The target is the death domain of mouse death-associated protein kinase 1. The site spans several helices and two loops, and is rich in charged side chains.

Target sequence: KLSRLLDPPDPMGKDWCLLAMNLGLPDMVAKHNVNNRASRDFLPSPVHALLQEWTSYPESTVGILISKLRELGRRDAADFLLKAS

Starting antibody Fv: VH: EVQLLESGGGLVQPGGSLRLSCAASGFTFSNYYMSWVRQAPGKGLEWVSSINGDGDITYYADSVKGRFTISRDNSKNTLYLQMNSLRAEDTAVYYCARDPDDSDYNDEIFAVWGQGTTVTVSS VL: QAVLTQPASLSASPGASASLTCTLRSGINVGLRIIYWYQQKPGSPPQYLLRYLSDKYKQQGSGVPSRFSGSKDASANAGILLISGLQSEDEADYYCMILYGYDDVFGGGTKLTVL

Numbering is sequential along each chain. Binder residues are marked VH or VL, and unmarked residues belong to the target. Every structure and effect described here is a computed prediction, not a measurement. Each mutant is built on the incumbent, the best design so far, and compared with it.

VH Asp54Ala removes a CDR-H2 carboxylate that forms a salt bridge with Lys83. As a result, predicted affinity holds, and the starting design stays. Alanine makes no lasting contact, but the bridge may be dispensable because VH Asp56 also pairs with Lys83.

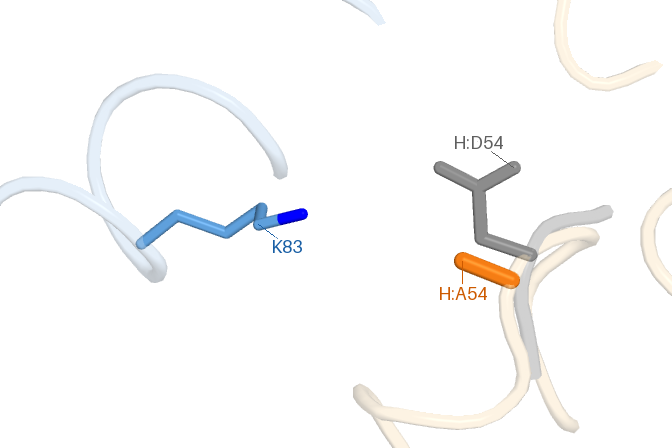
VH Asp54Ala beside Lys83, with the old side chain gray, the new one orange and target residues blue. Only one of the repeated predictions is pictured each time, with dashes for its possible hydrogen bonds; the discussion ignores those that don't recur across predictions.

VL Gly101His adds a side chain in CDR-L3, where the glycine backbone hydrogen-bonds to Arg70 and Glu71. Next to the incumbent, this mutant is predicted to bind about equally well and is not kept. Histidine bonds to Glu71 through both backbone and side chain but loses the Arg70 bond, plausibly an even trade.

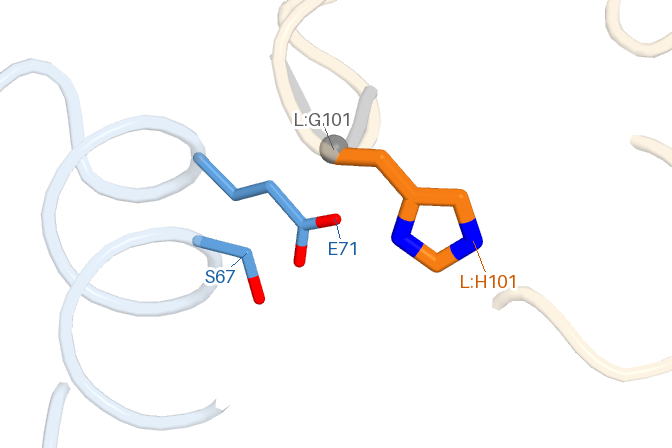
VL Gly101His with Ser67 and Glu71.

VH Asp102Thr replaces a CDR-H3 aspartate that lies against Arg75, pairs with its charge and bonds to its backbone. The mutant's affinity is estimated to be higher, and it becomes the incumbent. Threonine has no stable target contact, while VL Asp104 gains a salt bridge to Arg75, so the benefit may come from rearrangement around that arginine.

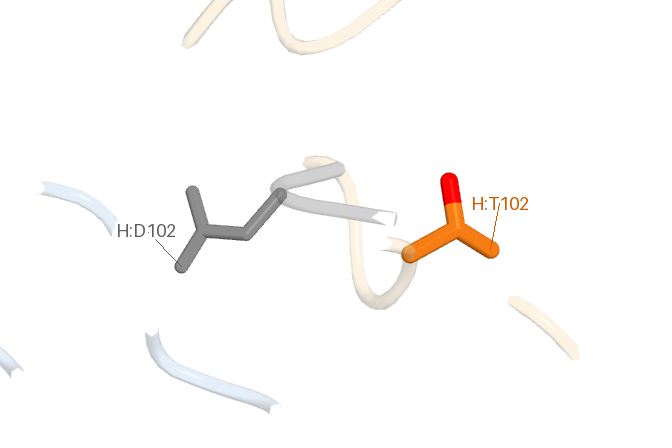
VH Asp102Thr, with the old binder laid onto the new pose.

VH Ser50Glu, VH Thr102Asp and VL Tyr57Lys come together. Of the old residues, only the CDR-L2 tyrosine steadily touches the target, at Pro11, Met12 and Gly13. With these edits, predicted affinity increases, and all three carry forward. The glutamate bridges Arg70 and Arg75, the restored aspartate grazes Asp76, and the lysine bonds to the Asp10 backbone while resting on Met12 and Gly13. Either set of new polar contacts could help, but this mutant cannot separate them.

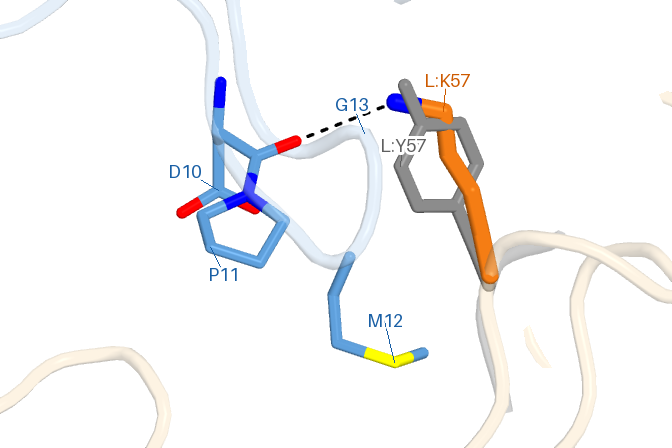
VL Tyr57Lys with Asp10, Pro11, Met12 and Gly13.

The next mutant combines VH Glu50Ser, VH Pro100Thr and VH Tyr105Ser. The glutamate pairs with Arg70 and Arg75, the proline rests on Arg75, and the tyrosine contacts Asp10, Lys14, Arg74 and Asp76. In the model it binds worse than the incumbent and is dropped. Both of the glutamate's bridges vanish, threonine only brushes Arg75, and VH Ser105 keeps the hydrogen bonds to Asp10 and Lys14 without the ring's packing. Any of these losses could contribute.

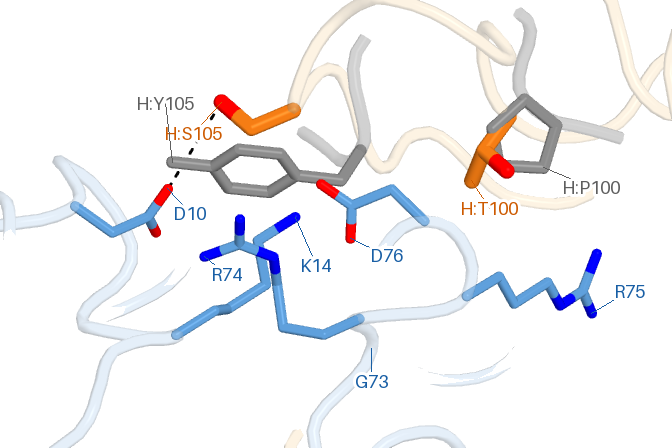
VH Tyr105Ser and VH Pro100Thr with Asp10, Lys14, Arg74, Arg75 and Asp76.

VH Ile57Gln puts an amide where a CDR-H2 isoleucine sits against Asp79, Leu82 and Lys83. Estimated affinity is lower than the incumbent's. Glutamine hardly reaches Asp79 and Leu82, and VH Asp56 loses its bridge to Lys83, suggesting that this patch of helix prefers a branched, nonpolar partner.

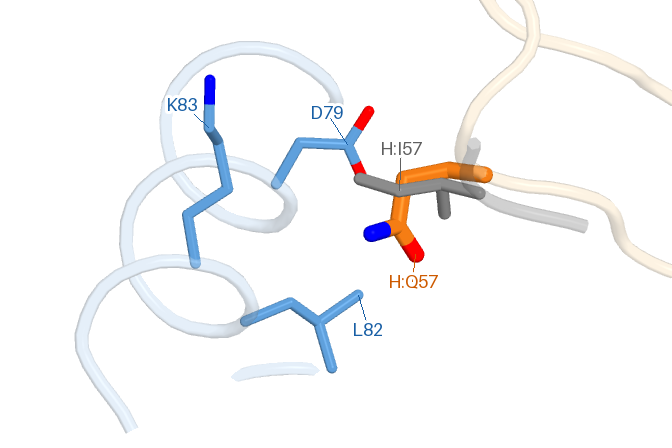
VH Ile57Gln with Asp79, Leu82 and Lys83.

VH Asn106Ser, VH Glu108Asp and VL Leu32Ala shorten three side chains. The asparagine contacts Asp10 and Met12, the glutamate has no steady partner, and the leucine lies on Met21 and Asn22. Predicted affinity holds, and the incumbent stays. Neither new VH residue engages the target, while alanine retains the Met21 contact and a backbone bond to Asn22. New contacts elsewhere, including VL Leu53 on Leu18, may offset the losses.

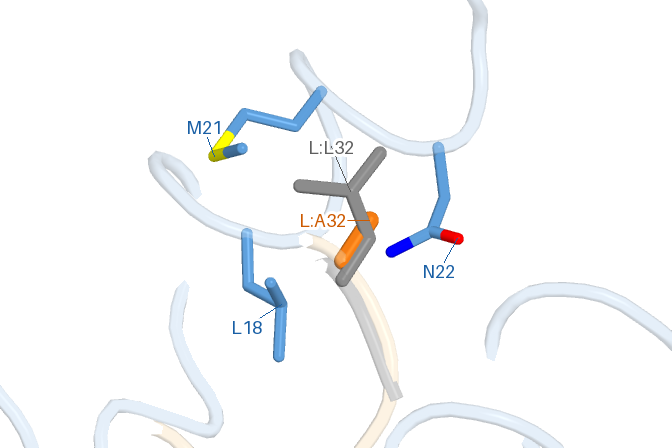
VL Leu32Ala with Leu18, Met21 and Asn22.

VL Arg33Asn removes a CDR-L1 charge that pairs with Glu71 but also sits near Lys68. Next to the incumbent, the mutant is expected to bind worse. The shorter, neutral asparagine finds no stable partner, so the salt bridge probably outweighs any repulsion from Lys68.

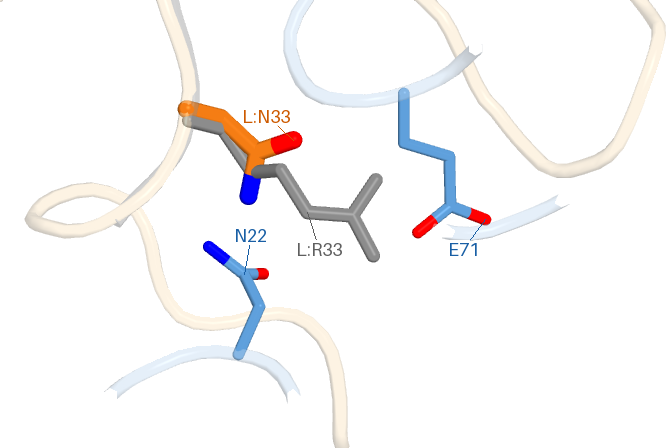
VL Arg33Asn with Asn22 and Glu71.

VL Gly101Asn changes the glycine whose backbone now bonds only to Glu71. Affinity is estimated to be close to that of the incumbent, which stays. Asparagine keeps the same bond, and a backbone contact would explain why histidine is tolerated too.

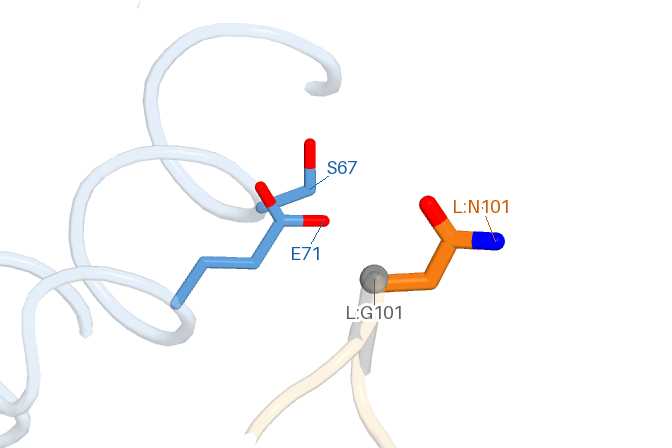
VL Gly101Asn with Ser67 and Glu71.

VH Pro100Ser replaces the ring that leans on Arg75. Computed affinity holds, and the edit is not kept. Serine hydrogen-bonds to Arg75, perhaps making up for the lost packing.

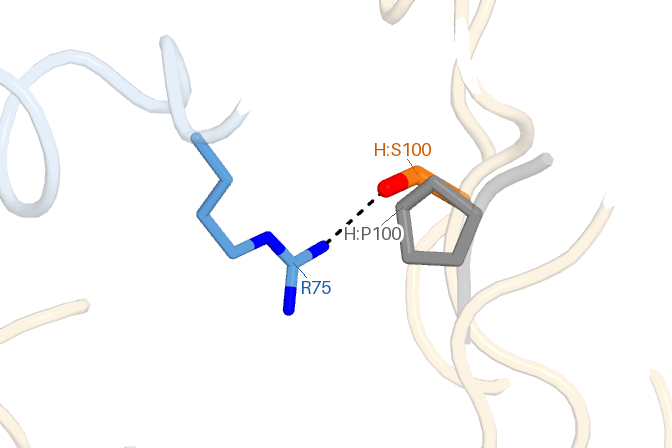
VH Pro100Ser with Arg75.

VH Tyr105Arg replaces the CDR-H3 tyrosine that bonds to Asp10 and Lys14 and nestles against them, Arg74 and Asp76. This mutant is predicted to bind better than the incumbent and takes its place. The arginine makes no lasting target contact, so its own contacts do not explain the gain. The effect may be indirect, as VH Asp104 now bridges to Arg74 and VH Asp54 regains Lys83.

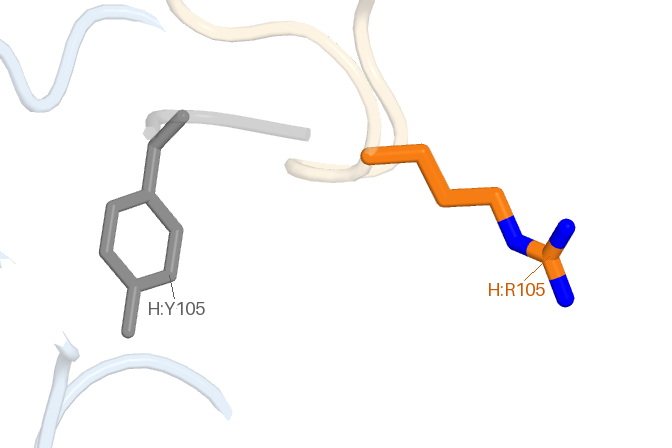
VH Tyr105Arg, with the old binder superimposed on the new pose.

VH Ile109Thr introduces a hydroxyl where a CDR-H3 isoleucine just reaches Arg75. Affinity is estimated to be lower than the incumbent's. Threonine hydrogen-bonds to Arg75, but VH Pro100 loses its packing there and VH Asp104 its bridge to Arg74. The new bond apparently does not repay the disturbance to the loop.

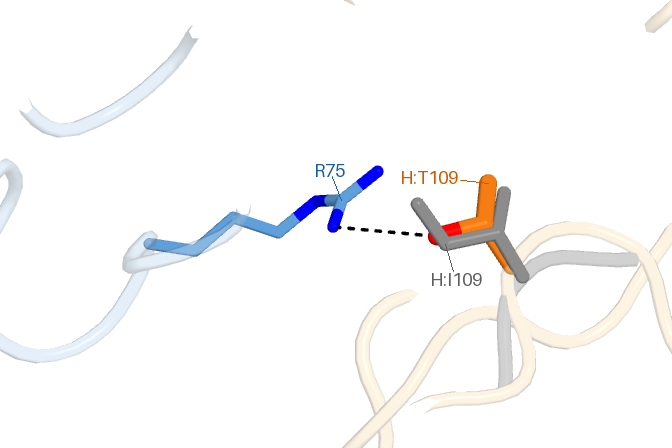
VH Ile109Thr with Arg75.

VH Glu50Ser, VH Asp99Ser and VH Ile109Thr all alter neighbors of Arg75. Both acids form salt bridges with it, the glutamate also pairs with Arg70, and the isoleucine touches it lightly. As a result of the edits, predicted affinity decreases sharply. The serines only skim Arg75, and threonine has no steady contact. Removing two counter-charges is a likely cause, though neither is tested alone and the threonine edit is already unfavorable by itself.

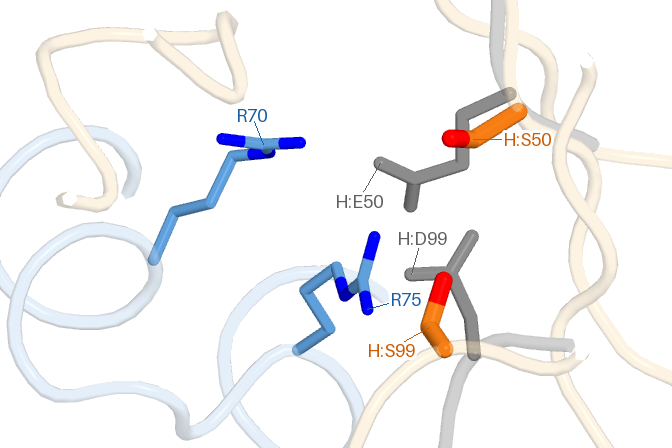
VH Glu50Ser and VH Asp99Ser with Arg70 and Arg75.

VL Lys57Tyr restores the starting residue in place of the lysine that bonds to the Asp10 backbone and touches Met12 and Gly13. Next to the incumbent, the mutant is modelled as binding worse. Tyrosine covers Pro11, Met12 and Gly13 but lacks the hydrogen bond. This single edit supports a contribution from the lysine, probably because its flexible amine can reach the loop backbone.

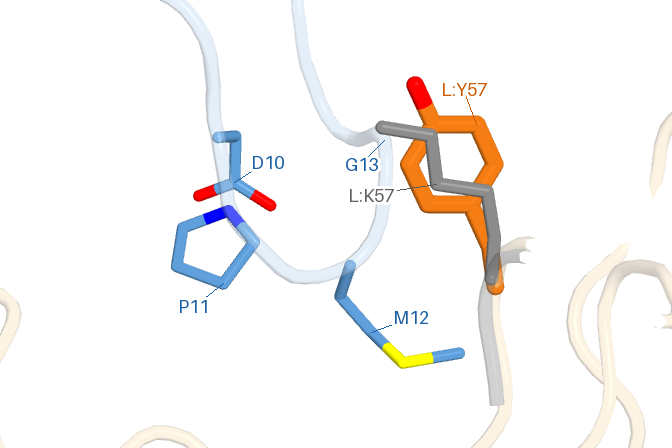
VL Lys57Tyr with Asp10, Pro11, Met12 and Gly13.

VL Ile34Tyr enlarges a CDR-L1 residue that rests on Met12 and Lys14. Its affinity is estimated to be lower than the incumbent's. Tyrosine keeps both contacts and adds a bond to the Met12 backbone, so local contacts do not explain the drop. Its bulk may shift the pose, since VH Tyr33 loses a bond to the Arg75 backbone and VH Asp54 its bridge to Lys83.

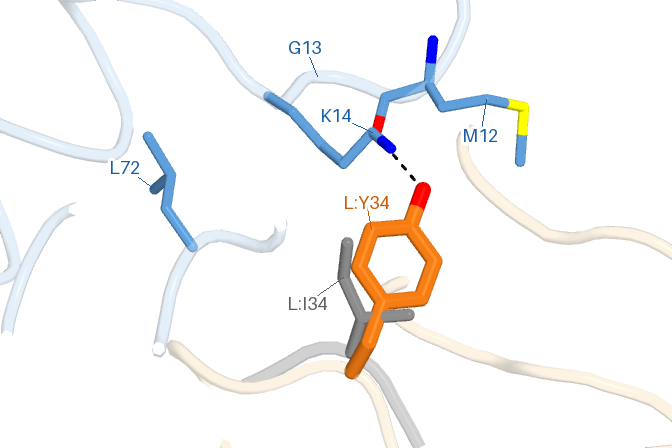
VL Ile34Tyr with Met12, Gly13, Lys14 and Leu72.

The best design overall carries VH Ser50Glu, VH Tyr105Arg and VL Tyr57Lys. It is predicted to bind far better than the start, with moderate confidence in the modelled interface.

Final sequence: VH: EVQLLESGGGLVQPGGSLRLSCAASGFTFSNYYMSWVRQAPGKGLEWVSEINGDGDITYYADSVKGRFTISRDNSKNTLYLQMNSLRAEDTAVYYCARDPDDSDRNDEIFAVWGQGTTVTVSS VL: QAVLTQPASLSASPGASASLTCTLRSGINVGLRIIYWYQQKPGSPPQYLLRYLSDKKKQQGSGVPSRFSGSKDASANAGILLISGLQSEDEADYYCMILYGYDDVFGGGTKLTVL

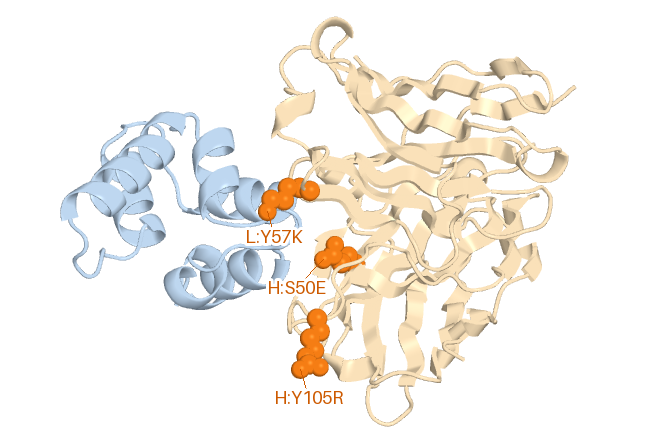
The final complex, with the target pale blue, the binder pale orange and side chains that differ from the start as orange spheres.

The predictions favor acidic side chains around the target's Arg70 and Arg75. VH Glu50 reaches both, while VH Asp99 and VL Asp104 also pair with Arg75. Around them, VH Tyr33, VH Tyr59 and VL Tyr102 supply packing and hydrogen bonds, though no edit tests them. Single edits favor a nonpolar VH Ile57 against Leu82 and its neighbors, a positive VL Arg33 opposite Glu71, VL Lys57 at the Asp10 backbone, and arginine over tyrosine at VH position 105. VH positions 54 and 100 and VL position 101 tolerate the replacements tried. The changes to avoid are stripping the acids around Arg75, making VH Ile57 or VH Ile109 polar, and putting a bulky ring at VL position 34, even when the new side chain adds a hydrogen bond.